Reshaping a nanobody against a copper amine oxidase-like domain

The target is a copper amine oxidase-like N-terminal domain-containing protein from Armatimonadota, possibly just one domain of it: MKALVLAAIALSSVAMAGGEYPLVKVNGKPVEFKGTQPHTIVGRVMVPVRGVFEAIGAYVEYNPVNHRVTARRANEEIDLGLGDKLAHRNGAEIELDVAPLTIEGRMMVPLRFIAESLGATVDYVKDTRTVEITTNENIPGVKQPPR

The starting binder is a nanobody: QVQLVESGGGLVQAGGSLRLSCAASGRTSSVNAMGWFRQAQGKEREFVATIFSLDDNTYYTNSVKGRFTISRDDATNTVYLQMNSLKPEDTAIYYCAAEGRGSFGSPTSPSSYQYWGQGTQVTVSS

Predicted structure:
Amino acid sequence: MKALVLAAIALSSVAMAGGEYPLVKVNGKPVEFKGTQPHTIVGRVMVPVRGVFEAIGAYVEYNPVNHRVTARRANEEIDLGLGDKLAHRNGAEIELDVAPLTIEGRMMVPLRFIAESLGATVDYVKDTRTVEITTNENIPGVKQPPR
Amino acid sequence: QVQLVESGGGLVQAGGSLRLSCAASGRTSSVNAMGWFRQAQGKEREFVATIFSLDDNTYYTNSVKGRFTISRDDATNTVYLQMNSLKPEDTAIYYCAAEGRGSFGSPTSPSSYQYWGQGTQVTVSS
Repeated sequence: MKALVLAAIALSSVAMAGGEYPLVKVNGKPVEFKGTQPHTIVGRVMVPVRGVFEAIGAYVEYNPVNHRVTARRANEEIDLGLGDKLAHRNGAEIELDVAPLTIEGRMMVPLRFIAESLGATVDYVKDTRTVEITTNENIPGVKQPPR
Repeated sequence: QVQLVESGGGLVQAGGSLRLSCAASGRTSSVNAMGWFRQAQGKEREFVATIFSLDDNTYYTNSVKGRFTISRDDATNTVYLQMNSLKPEDTAIYYCAAEGRGSFGSPTSPSSYQYWGQGTQVTVSS
């Protein structure tokens, strides 16, 4: 096959990846999800438990016995559980409209809750259906907006 | 911070049409959803319609389905509510709202929205 066919295949791959499900970037770098992809559920972007937390620089623990996730970054800690609309940020209760749930055997969690609770900011880019997460503490000299 | 300014309200005869506009400014990239709520005199503020930023998915309260259409112009950060076949019971103050941070509740709940316009009156006469 000619080089033109290879270029067409590459363009098709990029277009299909950007068109079927939300994309996630952290500090400008795409997050690659193996297997289950992000989904939008009732307007919420839901992501597999791991992957994006590592990109944010958070430590994540998942307890398979009680299906709870704990994540920590700097002095922030969050806790949430499969099927439980009550999440915690540093001990304070927060009610979620979409509880963590399972898609294709993978636990999915609300991306905005996780990112904002761990000190990141969230922006939506419609043209590419992308959620952009910025960890402002990792950008020296940039003043953060009021919380 | 996100600022919202509604326009387009007014007096209209039953069966008529009206288009509301809501212009958003400030940190609009943080907005996950924009919507319309309305409050008739002596009643609680109620959900009308919402549109989501990433996929333009829309939701409507049952009493306006088929008559109202919410839409968005990304170039101007403006959301519209096209109201057709208006009825006297549509009379209310209409508020634009935006979900732009820290909200995790239902898109039909006023408490899920952090930013609100000042409202625009819609009056439908018989």

Residues are numbered sequentially along each chain, without an antibody scheme. All structures and binding effects described here are computed, and none has been measured.

On the target, the site spans a strand carrying D123 and Y124, nearby K126, the stretch from T40 to R44, and a patch where I94 and D97 meet the helical residues R112, F113 and E116. The nanobody's CDR1 lies along the strand, CDR2 reaches G43, Y124 and K126, and CDR3 covers R44 and the patch. Substitutions are always in the binder, and each mutant is compared with the working design, the best so far.

The first mutant is F52L+D56L+F104T. In CDR2, F52 rests on the target's G43 and D56 forms a salt bridge with K126, while F104 in CDR3 sits against I94, R112 and F113. The calculation strongly disfavors the combination. No reliable binding pose emerges, so the loss cannot be traced to any one substitution.

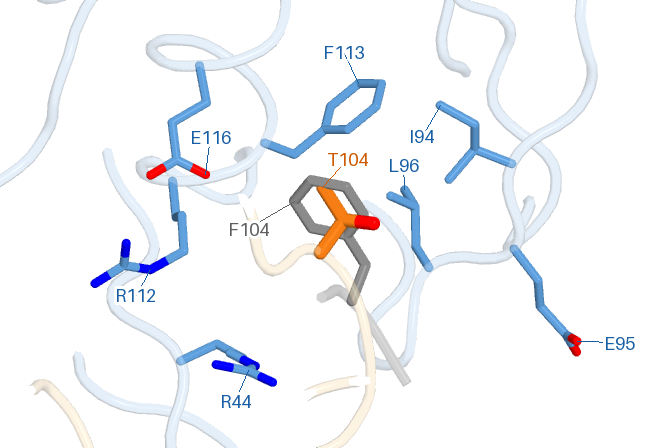
F104T near the target's I94, R112 and F113, with the old side chain in gray, the new one in orange and target residues in blue. Throughout, dashed lines are the polar contacts of just the one model drawn; a bond that most other predictions lack is treated as absent in the text.

F104Y adds a hydroxyl to that same ring, whose residue also makes a backbone hydrogen bond with the target's D97. It is strongly favored and becomes the working design. Tyrosine keeps the old contacts and adds hydrogen bonds to the target's R89 and E116, while the binder's D55 settles against T40. The hydroxyl probably satisfies the polar rim of the patch without sacrificing ring packing.

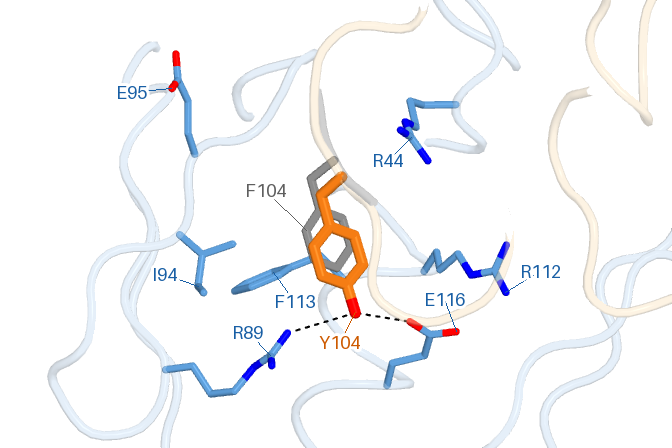
F104Y among the target's R89, I94, R112, F113 and E116.

Next comes N32D+Y59F+G102S. N32 in CDR1 hydrogen-bonds to the target's G43 backbone and leans on Y124, Y59 in CDR2 touches V42, and the backbone of G102 in CDR3 bonds to E116. This mutant is heavily disfavored. D32 gives up the G43 bond for salt bridges with R44 and R112 and a hydrogen bond to Y124, while F59 and S102 keep their predecessors' contacts. Burying a carboxylate may cost more than the bridges repay, but no single substitution can be blamed.

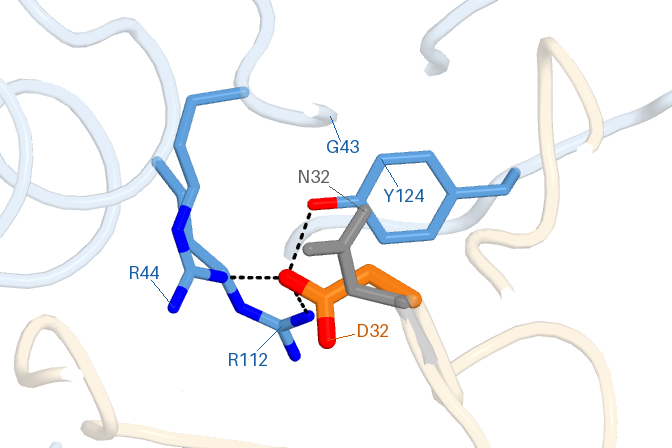
N32D beside the target's G43, R44, R112 and Y124.

D55A shortens the CDR2 residue lying against the target's T40. The calculation disfavors it by a wide margin. Alanine makes no lasting contact with the target. That loss seems small for the effect, so aspartate may also help shape the loop.

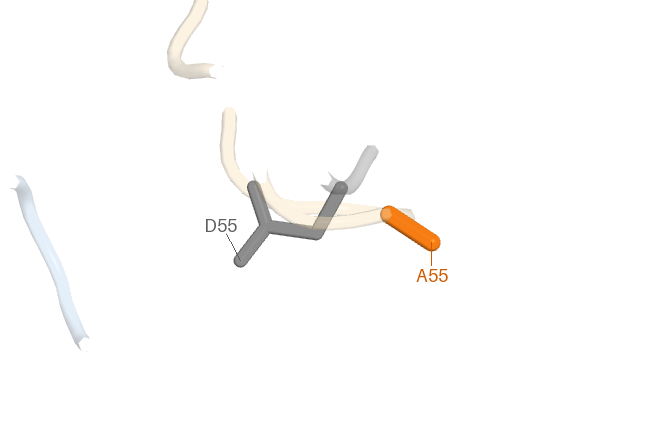
D55A, with the old binder laid onto the new pose and no target residue close enough to draw.

S29N alters a CDR1 serine that touches and hydrogen-bonds to the target's D123 and pairs backbones with Y124. The calculation is essentially indifferent, and serine stays. Asparagine loses the D123 hydrogen bond but keeps the packing and backbone pairing, which may be what matters here.

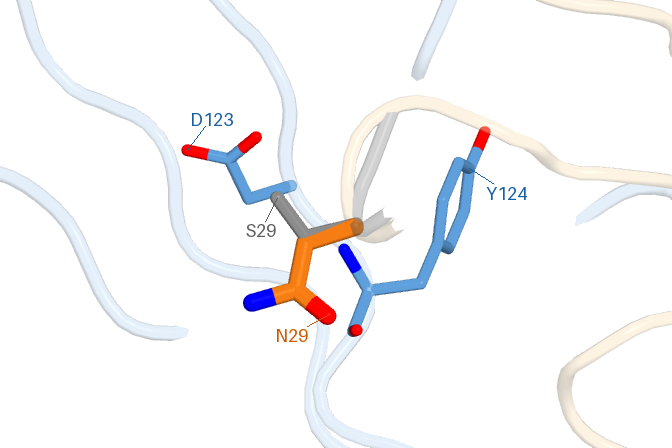
S29N next to the target's D123 and Y124.

R27G removes a CDR1 arginine that forms a salt bridge with the target's D123. It is favored, and the working design now carries R27G+F104Y. Glycine has no persistent target contact. Elsewhere, the binder's N57 replaces F52 and Y59 against V42, Y104 packs against E116, and framework residue D74 loses its bridge to K126. The binder seems to settle differently, though these contacts do not clearly explain the gain.

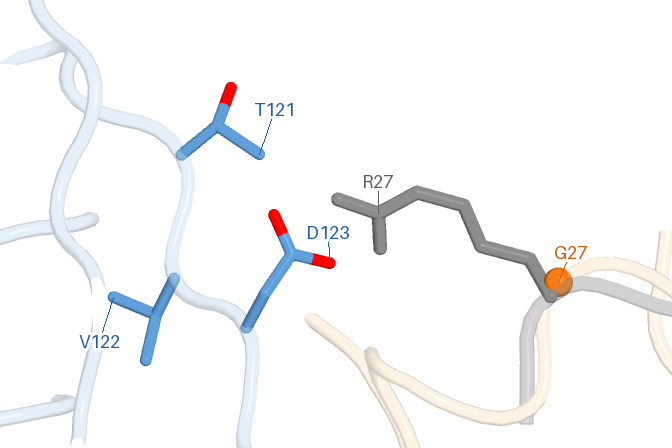
R27G alongside the target's T121, V122 and D123.

Y104L puts a branched aliphatic side chain where the ring meets the target's I94, R112, F113 and E116. It is sharply disfavored. The model finds no dependable pose, suggesting that hydrophobicity alone cannot replace a flat ring.

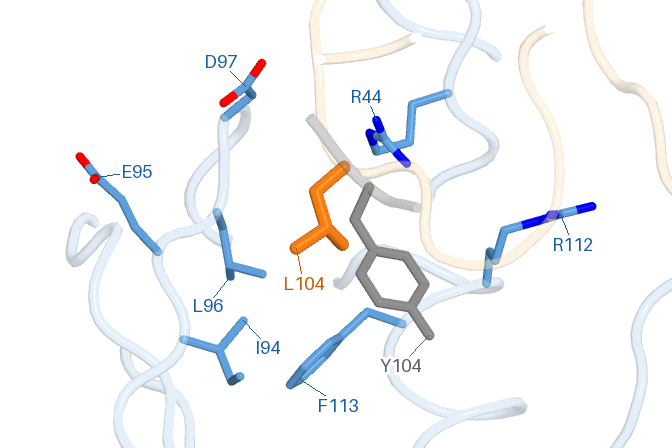
Y104L with the target's I94, D97, R112 and F113.

V31I enlarges a CDR1 residue that only grazes the target's Y124. The prediction hardly moves, and valine is retained. Isoleucine is just as marginal a contact, so the extra carbon apparently finds nothing to fill.

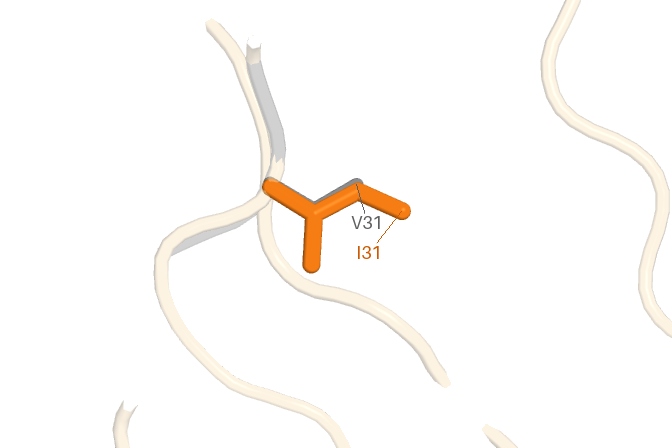
V31I, with no target residue near enough to be shown.

Y104V places a short, branched residue at the tyrosine's spot between the target's I94 and the helix. The calculation weighs heavily against it. Valine keeps I94, F113 and the D97 backbone bond but no longer reaches R112 or E116. It is probably too small to span the patch, and a regained bridge from the binder's D56 to K126 does not compensate.

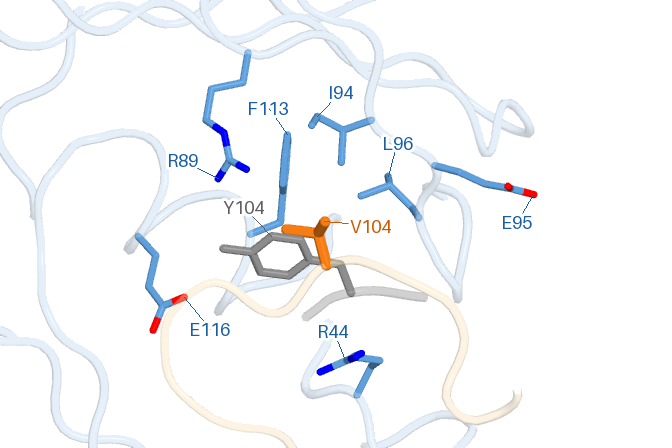
Y104V near the target's I94, F113 and E116.

In G27R+S53I+P107Y, G27 starts with no steady partner, S53 in CDR2 rests on the target's K126, and P107 in CDR3 brushes D97. The calculation favors the set, making S53I+F104Y+P107Y the working design, with the original R27 restored. R27 bridges to D123 again, I53 only skims K126, and Y107 packs on V42. The binder's F52 and Y59 return to V42 in place of N57, and D56 pairs with K126. An aromatic cluster around the hydrophobic V42 is a plausible reason, although no substitution is isolated.

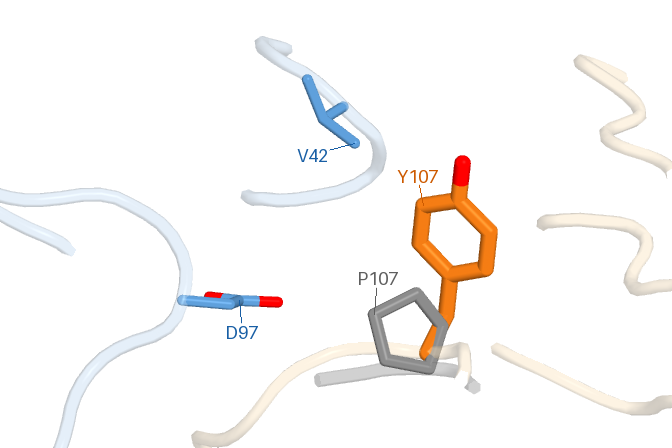
P107Y with the target's V42 and D97.

R27N+L54I+Y107D changes the arginine paired with the target's D123, the CDR2 leucine lying on Y124 and R129, and the tyrosine on V42. It is strongly disfavored. No trustworthy pose results. A charge beside V42 or altered branching against Y124 could contribute, but their effects cannot be separated.

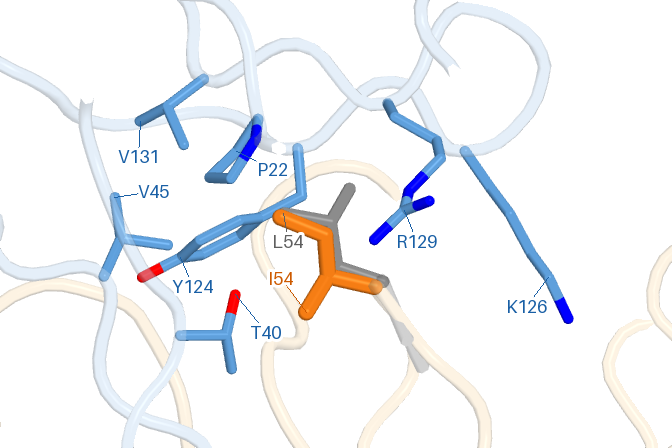
L54I near the target's Y124, K126 and R129, with the mutant laid onto the earlier design's pose.

I53Y+R101Y+S106V follows. I53 lightly touches the target's K126, and in CDR3, R101 packs on E116 and bonds to its backbone while S106 grazes D97. The calculation comes down firmly against this mutant. Y53 now packs on Y124 and K126, V106 packs on D97, and Y101 stays on E116 without the hydrogen bond. Losing that bond and a positive charge near E116 may outweigh the added packing, though any of the substitutions could be responsible.

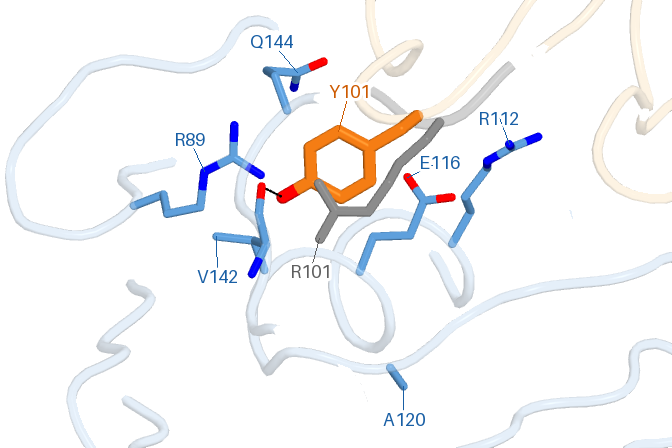
R101Y near the target's R89, R112 and E116.

Y104K brings a flexible, positive side chain to the ring's place against the target's I94, R112, F113 and E116. It is greatly disfavored. Lysine retains only the I94 contact, and the binder's R101, S103 and G105 lose backbone-mediated hydrogen bonds to E116 or R44. The ring likely positions much of CDR3, and a cation may sit poorly near the target's arginines.

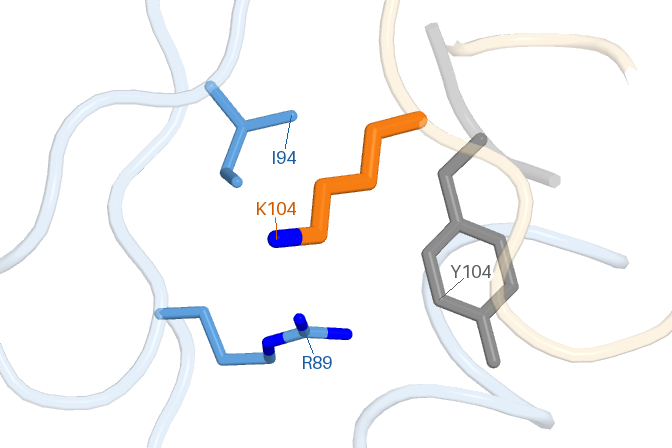
Y104K with the target's R89 and I94, the old binder laid onto the new pose.

Y104D puts a short, negative side chain in the same place. The calculation disfavors it by a large margin. Aspartate bridges to the target's R89 and touches I94 and F113, but loses R112, E116 and the D97 backbone bond. The binder's R101 and S103 also lose hydrogen bonds. A salt bridge seems a poor trade for the ring.

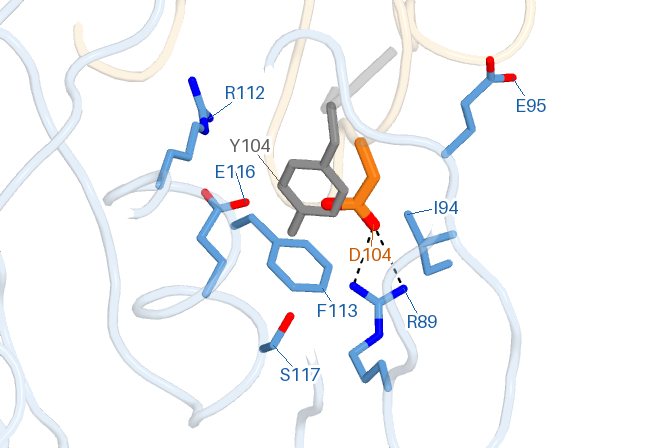
Y104D amid the target's R89, I94, F113 and E116.

G105A adds a methyl to the CDR3 glycine whose backbone bonds to the target's R44. It is disfavored. That bond survives and Y104 gains contact with L96, but the binder's E99 loses its bridge to R112 and R101 lets go of E116. The methyl probably nudges the loop out of position.

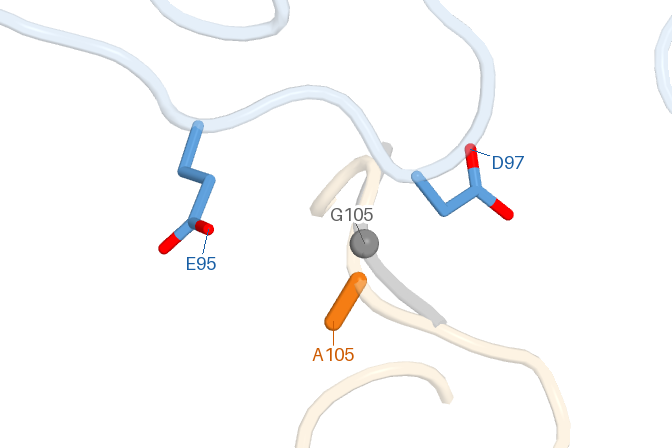
G105A beside the target's E95 and D97.

The best design overall is S53I+F104Y+P107Y, strongly favored over the start and with a confidently predicted interface: QVQLVESGGGLVQAGGSLRLSCAASGRTSSVNAMGWFRQAQGKEREFVATIFILDDNTYYTNSVKGRFTISRDDATNTVYLQMNSLKPEDTAIYYCAAEGRGSYGSYTSPSSYQYWGQGTQVTVSS

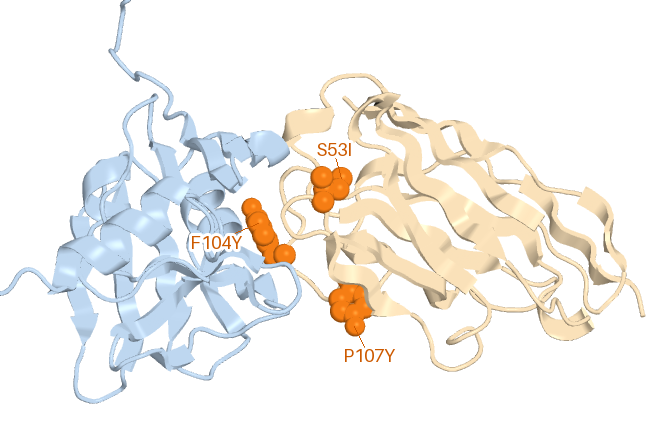
The final complex, with the target in pale blue, the binder in pale orange and side chains that differ from the start as orange spheres.

Above all, the predictions favor an aromatic ring at binder position 104, preferably tyrosine, spanning the target's I94, R112 and F113 and hydrogen-bonding to E116. Leucine, valine, lysine and aspartate all fare far worse. The surrounding CDR3 does best with glycine at 105, and in the best model it holds the target's R44, R112 and E116 through backbone bonds and the charged side chains of E99 and R101.

Elsewhere, the predictions favor keeping the binder's D55 against T40. The best design also sets aromatic residues at 52, 59 and 107 around V42, leucine at 54 on Y124, and acidic residues at 56 and 74 by K126, though these are not tested singly. CDR1 pairs backbones with Y124 and accepts modest changes at 29 and 31, and the salt bridge from R27 appears optional. Avoid trading ring packing or CDR3 hydrogen bonds for extra charge pairs or bulk, since more contacts do not reliably mean better predicted binding.